# Mutating an antibody Fv against a DUF2007 protein

The target is a DUF2007 domain-containing protein from Chloroflexota, and this sequence may be just one domain of it. The site is a largely helical surface, bordered by loops and a bit of strand.

Target sequence: MKWEVFATAPDQLTAESWLGLMRNAGIECKLQPGDTVAFLGVSGLPTRIMARSDYVQNALTVLNAYLGNSNAISSDNETTC

Starting Fv: VH: DVQLQESGPSLVKPSQTLSLTCSVTGDSITSYSWSWIRKFPGNRLEYMGYVSDDGDTGYNPSLKSRISITRDTSKNQYYLDLNSVTTEDTATYYCANRLGTYWGQGTLVTVSA VL: DIVLTQSPATLSVTPGNSVSLSCRASQSVMPVLHWYQQKSHESPRLLIKYSKVRESGIPSRFRGRGRGTRFRLSINSVETEDFGMYFCQQPSLHSSTFGGGTKLEIK

Computed backbone of the complex, before any changes:
């Protein structure tokens, strides 16, 4: 079973909030090793979030529902040609 | 096709340990996280806990002093051990994957002196 | 613990009519709520995951909606095969809980 990155949060605080969301959804997730601050506080850098490969689509479903309901800023307007 | 089958005793005496086996066919148990759920008389369902594909566990806080969920990847089985049972542990026990897409048939376990 | 309260406890319906089942959570569970059907002498069957996503093979007459603390399962044009128990579940890791169930029966 593989761990796959399925999302990148803008900072570590946001990523940890998303981990809490996934835990409440019953999805095992973790932050990518090396993206977290081991020294002081939390990182302000983009932080990658991983799920088991077979849970990635479920994790995306939960995250997208959360972001859409939180008036998400990032919108993907790609049109299929 | 993934199939699950519970096995174990149907009668357990109070204060003993209830031990059940879930046998999985159709895929490796390392492909999923696995759960135990029980249904009491009166149709109340209780989530008991899970074991992940890498062996991590999580238990219902009301049970965590008495419950153990383990697995044997070479036999493709995972197990429930519930210590110090009372008559209130009488229920139908189900194994299921954590997403709830595959369920066993359930096995009734009665705790009686 | 998060308490899920399902209502009504029993719902009688004539086949062909539509129904809506309620599940209310004691605190917000986001859109993370699952619905199961359990018929007599069968194991639970997942119908709807994450409030609104139908599981593969589930007929489109089953629809879920809601977020936060109020959730509903709708069944449009109930068929005779739909009678049985319906449970909601919030699936958080260490404190997953089920509702008490709604019995859907023929009127």
């Amino acid at each position: 079973m593989k761990w796959e990155v399925f999302a990148t949060a803008p900072d570590q605080l946001t990523a940890e909030s998303w981990l809490g969301l996934m835990r409440n959804a019953g999805i095992e997730c973790k932050l990518q090793p090396g993206d977290t601050v081991a020294f002081l506080g939390v990182s302000g850098l983009p932080t990658r979030i991983m799920a088991r490969s077979d849970y990635v689509q479920n994790a995306l479903t939960v995250l997208n529902a959360y972001l859409g309901n939180s008036n998400a800023i990032s919108s993907d307007n790609e049109t299929t040609c | 096709d993934v199939q699950l089958q519970e096995s174990g005793p149907s009668l357990v005496k109070p204060s003993q340990t209830l031990s059940l086996t879930c046998s999985v066919t159709g895929d490796s148990i390392t492909s999923y996280s696995w759960s135990w759920i029980r249904k009491f008389p009166g149709n109340r369902l209780e989530y008991m806990g899970y074991v992940s594909d890498d062996g991590d566990t999580g238990y219902n806080p009301s049970l965590k002093s008495r419950i153990s969920i383990t697995r044997d990847t070479s036999k493709n089985q995972y197990y429930l051990d519930l210590n110090s049972v009372t008559t209130e542990d009488t229920a139908t026990y189900y194994c299921a994957n954590r997403l709830g897409t595959y369920w066993g048939q359930g096995t009734l376990v009665t705790v009686s002196a | 613990d998060i308490v899920l309260t399902q209502s009504p406890a029993t719902l009688s319906v004539t086949p062909g009519n539509s129904v809506s089942l309620s599940c209310r959570a004691s605190q917000s569970v986001m859109p993370v709520l699952h619905w199961y059907q359990q018929k007599s002498h069968e194991s639970p069957r997942l119908l709807i995951k994450y409030s609104k996503v139908r599981e593969s093979g589930i007929p489109s007459r089953f629809r879920g909606r809601g977020r936060g603390t109020r959730f509903r399962l709708s069944i449009n044009s109930v068929e005779t095969e739909d009678f049985g128990m319906y449970f909601c579940q919030q699936p958080s890791l260490h404190s997953s809980t089920f509702g008490g169930g709604t019995k859907l029966e023929i009127k």

Every better-or-worse verdict on binding here is a prediction drawn from a modeled interface, and the structures are computed too, not measured. Numbering runs sequentially along each chain. The starting Fv, which the model cannot dock with confidence, serves as the current lead until a mutant beats it.

## 1. Heavy-chain T30K

The predicted binding outlook for T30K is likely neutral. It replaces a small polar CDR-H1 residue with a long, positively charged one. Neither version docks convincingly, so there are no contacts to interpret, and Thr30 stays.

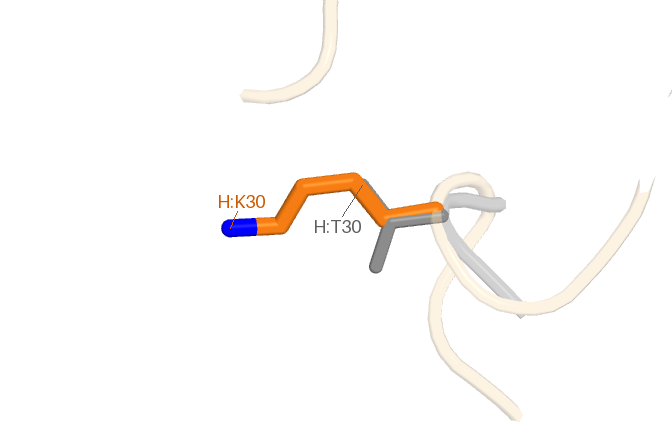
Heavy-chain T30K, with no target residue near enough to draw; close-ups show the old side chain in gray, the new in orange and target residues in blue. The close-ups each come from a single predicted structure, whose polar contacts are dashed; the discussion ignores those that don't recur across predictions.

## 2. Light-chain L93P

Calculations indicate that L93P disfavors complex formation. Proline removes a backbone NH and restricts CDR-L3, either of which could hurt. With no reliable pose before or after, that is only a guess. Leu93 stays.

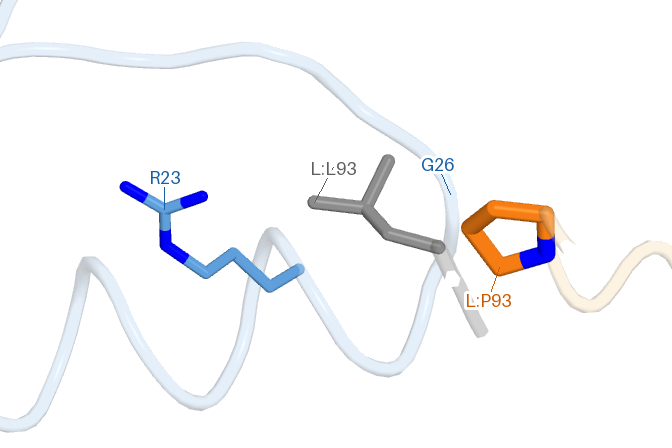
Light-chain L93P with target Arg23 and Gly26.

## 3. Light-chain Y50E

What Y50E is predicted to do to binding is weaken it. A broad aromatic side chain in CDR-L2 becomes a charged one that is costly to bury. The pose is still uncertain, so no particular contact can be blamed. Tyr50 stays.

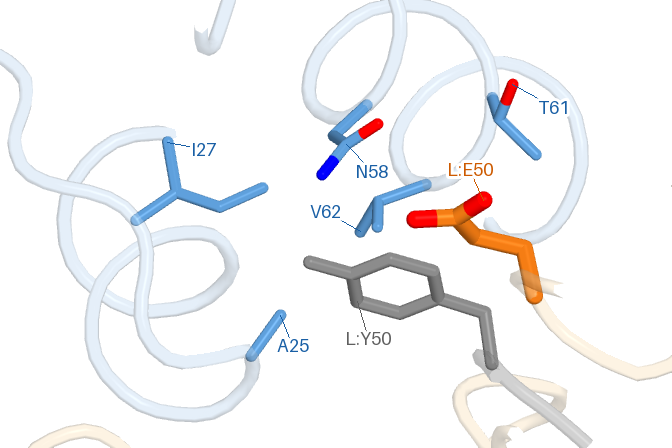
Light-chain Y50E with target Ala25, Ile27, Asn58, Thr61 and Val62.

## 4. Light-chain H94D

For H94D, the computed call is better. The Fv now has a credible pose, in which Asp94 of CDR-L3 lies against target Arg23 and forms a salt bridge with it. Histidine is mostly neutral, whereas a carboxylate complements arginine in both charge and hydrogen-bond geometry, which plausibly anchors the loop. This mutant becomes the current lead.

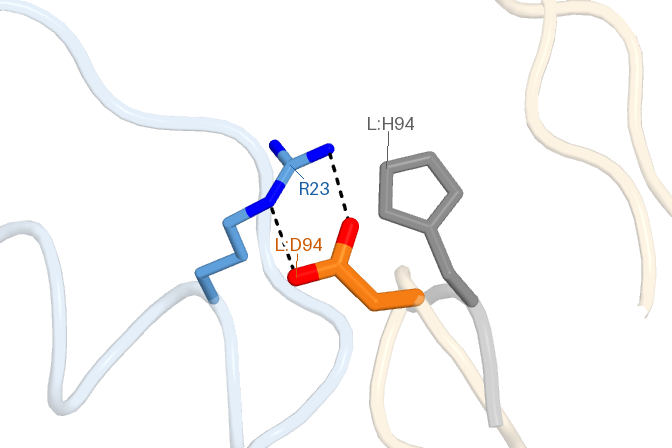
Light-chain H94D with target Arg23.

## 5. Heavy-chain Y32H

The modeled outlook for Y32H is likely positive. Tyr32 in CDR-H1 only grazes target Asp54, while His32 hydrogen-bonds to it. The shorter imidazole seems to put a donor where the carboxylate can use it. His32 joins light-chain Asp94 in the current lead.

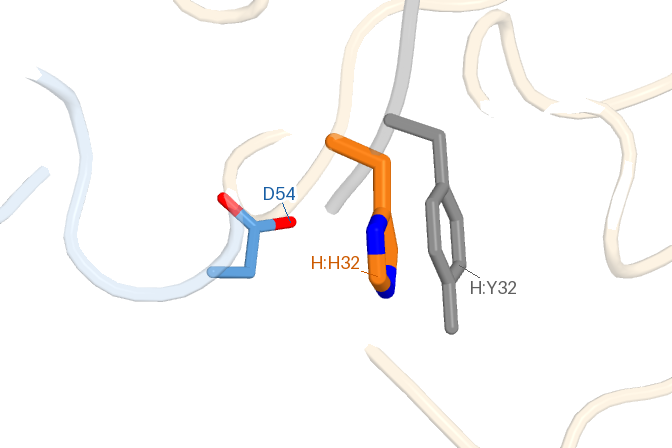
Heavy-chain Y32H with target Asp54.

## 6. Light-chain P91R

Calculations indicate that P91R strongly disfavors the complex. Pro91 in CDR-L3 brushes target Asn24, Ala25 and Gly26, and with arginine there the model no longer settles on a pose. A long charged side chain may not fit against this stretch, or the loop may need proline's rigidity. Pro91 stays.

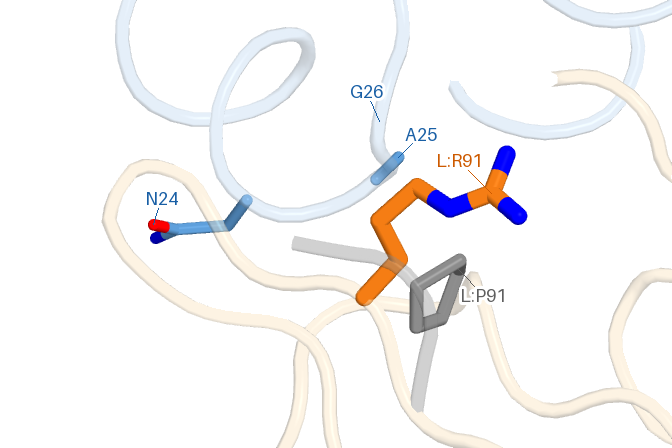
Light-chain P91R with target Asn24, Ala25 and Gly26.

## 7. Heavy-chain S31N

S31N is expected to leave binding about as it is. Ser31 in CDR-H1 skims target Asp54, and Asn31 skims both that residue and target Met1. The amide finds no hydrogen-bond partner, so its extra reach apparently buys little. Ser31 stays.

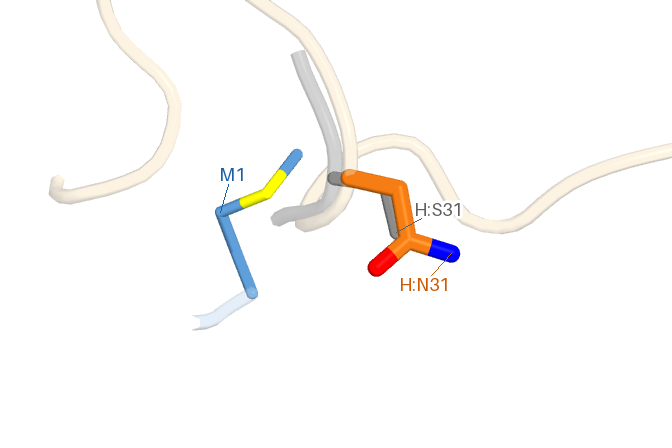
Heavy-chain S31N with target Met1.

## 8. Light-chain P31I

The predicted call on P31I is better. Both proline and isoleucine at this CDR-L1 position rest on target Ala65, a natural partner for a nonpolar side chain. The new contact appears elsewhere: light-chain Tyr50 gains a hydrogen bond to the backbone of target Ala25. The benefit may therefore be partly indirect, with the neighboring loops seating better. The current lead now carries Ile31 as well.

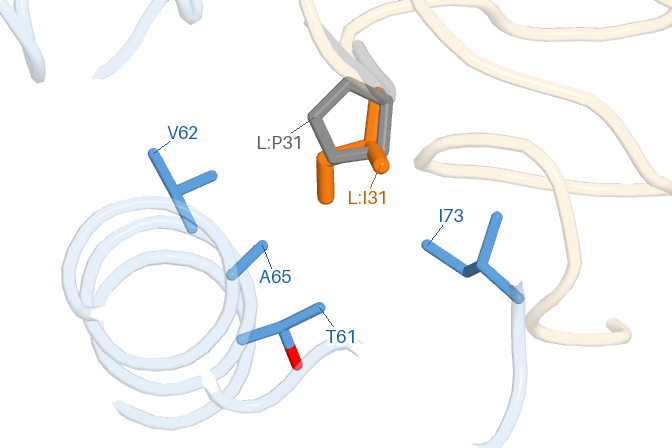
Light-chain P31I with target Thr61, Val62, Ala65 and Ile73.

## 9. Light-chain P91R

With light-chain Ile31 in place, the predicted outlook for P91R is strongly negative. Arginine adds only a glancing touch of target Asn24 to proline's light contacts with Ala25 and Gly26, and the pose moves. Light-chain Ile31, Val32 and Val53 pick up packing on target Tyr66, Asn24 and Thr61, respectively.

However, three hydrogen bonds disappear: heavy-chain His32 to target Asp54, light-chain Lys49 to target Asn58, and light-chain Tyr50 to the target Ala25 backbone. The new packing seems a poor trade for them, and Pro91 stays.

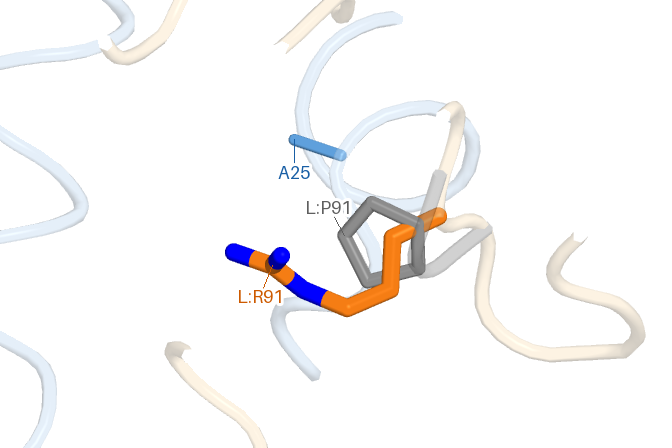
Light-chain P91R with target Ala25.

## 10. Heavy-chain S52N

Calculations indicate that S52N greatly disfavors complex formation. Locally it looks attractive, since Ser52 in CDR-H2 hardly reaches target Glu28 and Asn52 hydrogen-bonds to it.

But the Fv shifts. Light-chain Ile31 trades target Ala65 for Tyr66, while light-chain Val32 and Pro91 settle against target Asn24 and Ala25. The hydrogen bonds from heavy-chain His32 to target Asp54 and from light-chain Lys49 to target Asn58 both break. Making room for one new bond probably costs more than it returns, so Ser52 stays.

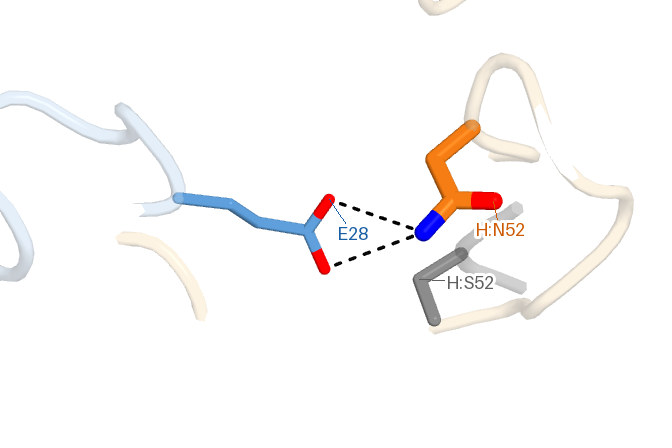
Heavy-chain S52N with target Glu28.

## 11. Heavy-chain S31N

On the current lead, S31N is predicted to make little difference to binding. Ser31 now sits against target Met1, whereas Asn31 makes only faint contact with target Met1 and Asp54. This position appears to contribute little with either residue, and serine is retained.

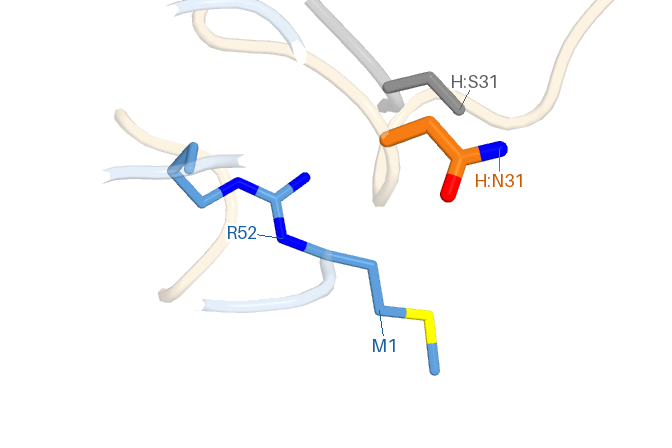
Heavy-chain S31N with target Met1 and Arg52.

## 12. Light-chain K52L

The computed call for K52L is no real difference. Neither side chain at this CDR-L2 position keeps up a contact with the target. That likely explains why swapping a charge for a hydrophobe goes unnoticed. Lys52 stays.

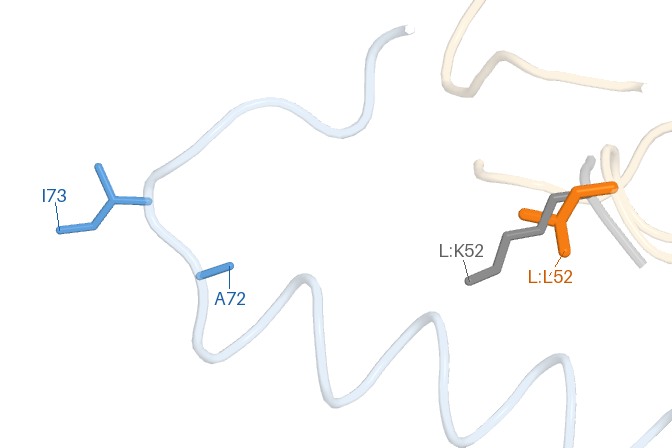
Light-chain K52L with target Ala72 and Ile73.

## 13. Heavy-chain L99Q

The modeled outlook for L99Q is likely neutral. Leu99 in CDR-H3 leans on target Asp54 and Tyr55. Gln99 keeps the Tyr55 packing and hydrogen-bonds to both the side chain and backbone of that aspartate. Those bonds may only repay the cost of stripping water from the polar groups. Leu99 stays.

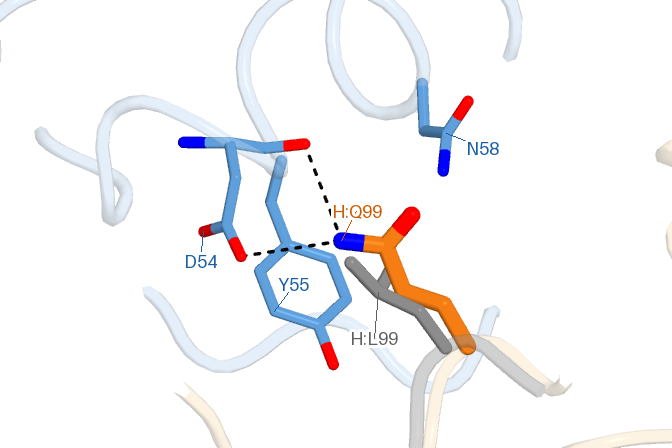
Heavy-chain L99Q with target Asp54, Tyr55 and Asn58.

## 14. Light-chain Y50P

Calculations indicate that Y50P heavily disfavors the complex. Tyr50 covers target Asn58 and Val62 and hydrogen-bonds to the target Ala25 backbone, while proline scarcely reaches target Thr61 and Val62.

The Fv repositions, losing the bonds from heavy-chain His32 to target Asp54 and from light-chain Lys49 to target Asn58. It gains backbone hydrogen bonds from heavy-chain Ser33 to target Tyr55 and from light-chain Ser92 to target Asn24, plus light-chain Pro91 packing on target Ala25, but these do not compensate. Proline probably underfills the space and may distort CDR-L2. Tyr50 stays.

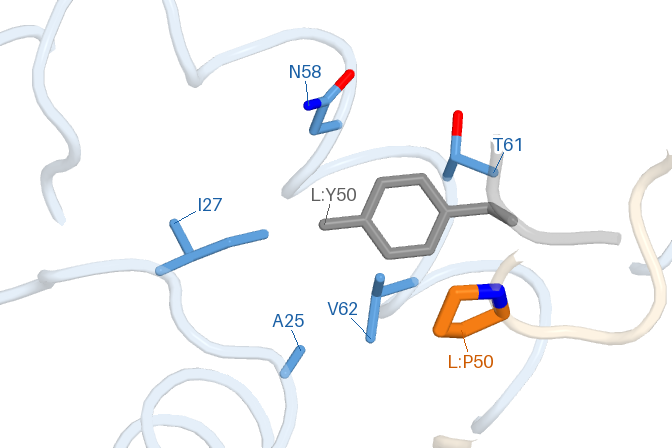
Light-chain Y50P with target Ala25, Ile27, Asn58, Thr61 and Val62.

## 15. Light-chain D94I

D94I is predicted to weaken binding sharply. The salt bridge and packing against target Arg23 give way to a marginal contact. Since aspartate also outperforms histidine here, its negative charge looks like the important feature. Asp94 stays.

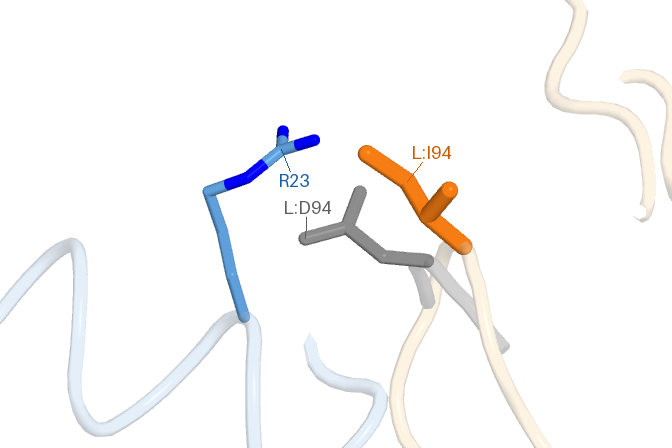
Light-chain D94I with target Arg23.

## 16. Light-chain S92L

For S92L, the predicted call is much worse. Ser92 in CDR-L3 tucks against target Asn24, and the leucine mutant has no dependable pose. A bulky hydrophobe likely crowds this polar spot, right beside the loop's contacts with target Arg23. Ser92 stays.

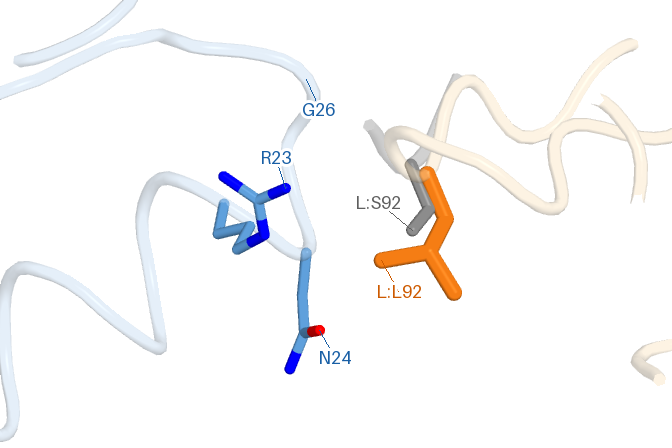
Light-chain S92L with target Arg23, Asn24 and Gly26.

## 17. Light-chain Y50L

The computed outlook for Y50L is likely neutral. Leucine gives up the hydrogen bond to the target Ala25 backbone, but still covers target Asn58 and Val62 and adds Thr61. Alongside the glutamate and proline results, this suggests that uncharged bulk matters here and that extra packing can stand in for the hydrogen bond. Tyr50 stays.

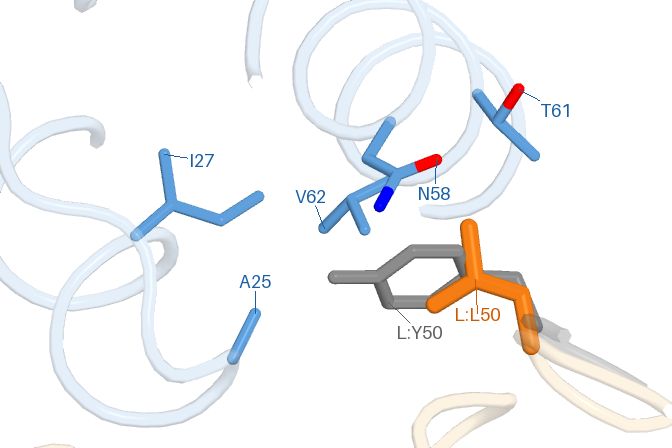
Light-chain Y50L with target Ala25, Ile27, Asn58, Thr61 and Val62.

## The resulting design

The best design combines light-chain H94D and P31I with heavy-chain Y32H. It is predicted to bind far better than the starting Fv, though confidence in its interface is only moderate.

Final Fv: VH: DVQLQESGPSLVKPSQTLSLTCSVTGDSITSHSWSWIRKFPGNRLEYMGYVSDDGDTGYNPSLKSRISITRDTSKNQYYLDLNSVTTEDTATYYCANRLGTYWGQGTLVTVSA VL: DIVLTQSPATLSVTPGNSVSLSCRASQSVMIVLHWYQQKSHESPRLLIKYSKVRESGIPSRFRGRGRGTRFRLSINSVETEDFGMYFCQQPSLDSSTFGGGTKLEIK

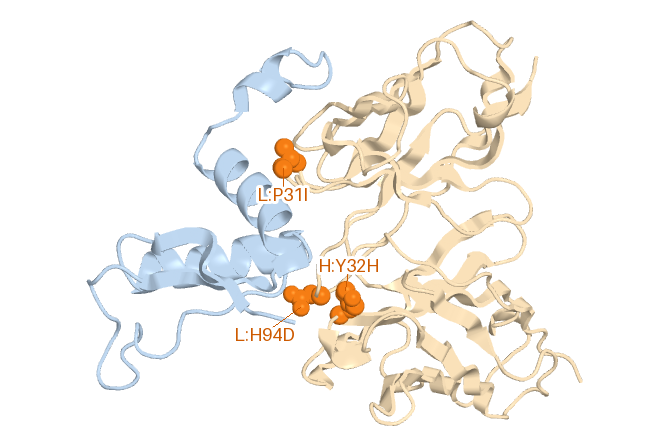
The whole final complex, with the target in pale blue, the Fv in pale orange and side chains that differ from the start as orange spheres.

## What this target wants from a binder

The predictions favor an acid at light-chain 94 to meet target Arg23. Next to it, light-chain Leu93 pairs backbones with that arginine and packs on it, Gly26 and Glu28. Compact Pro91 and Ser92 suit the rest of CDR-L3.

Along the helical surface, they favor nonpolar packing: light-chain Ile31 on target Ala65, and tyrosine or leucine at light-chain 50 over target Asn58 and Val62. Light-chain Met30 also covers target Leu21, Ala65 and Tyr66, and light-chain Lys49 hydrogen-bonds to target Asn58, though neither is mutated here.

On the heavy chain, they favor a well-placed donor such as His32 for target Asp54, and accept leucine or glutamine at 99 against target Tyr55. Heavy-chain Arg98 and Asp53 form salt bridges with target Glu28 and Arg52, respectively. Heavy-chain Asp53 and Asp54 also sit near the like-charged target Glu28, a possible liability that remains untested.

The predictions argue against the larger side chains tried at light-chain 91 and 92 and heavy-chain 52, proline at light-chain 50 or 93, glutamate at light-chain 50, and losing the acid at light-chain 94. Be wary of any new contact that displaces the Fv: each mutant that shifts into another pose loses the hydrogen bonds to target Asp54 and Asn58 and is predicted to bind far worse.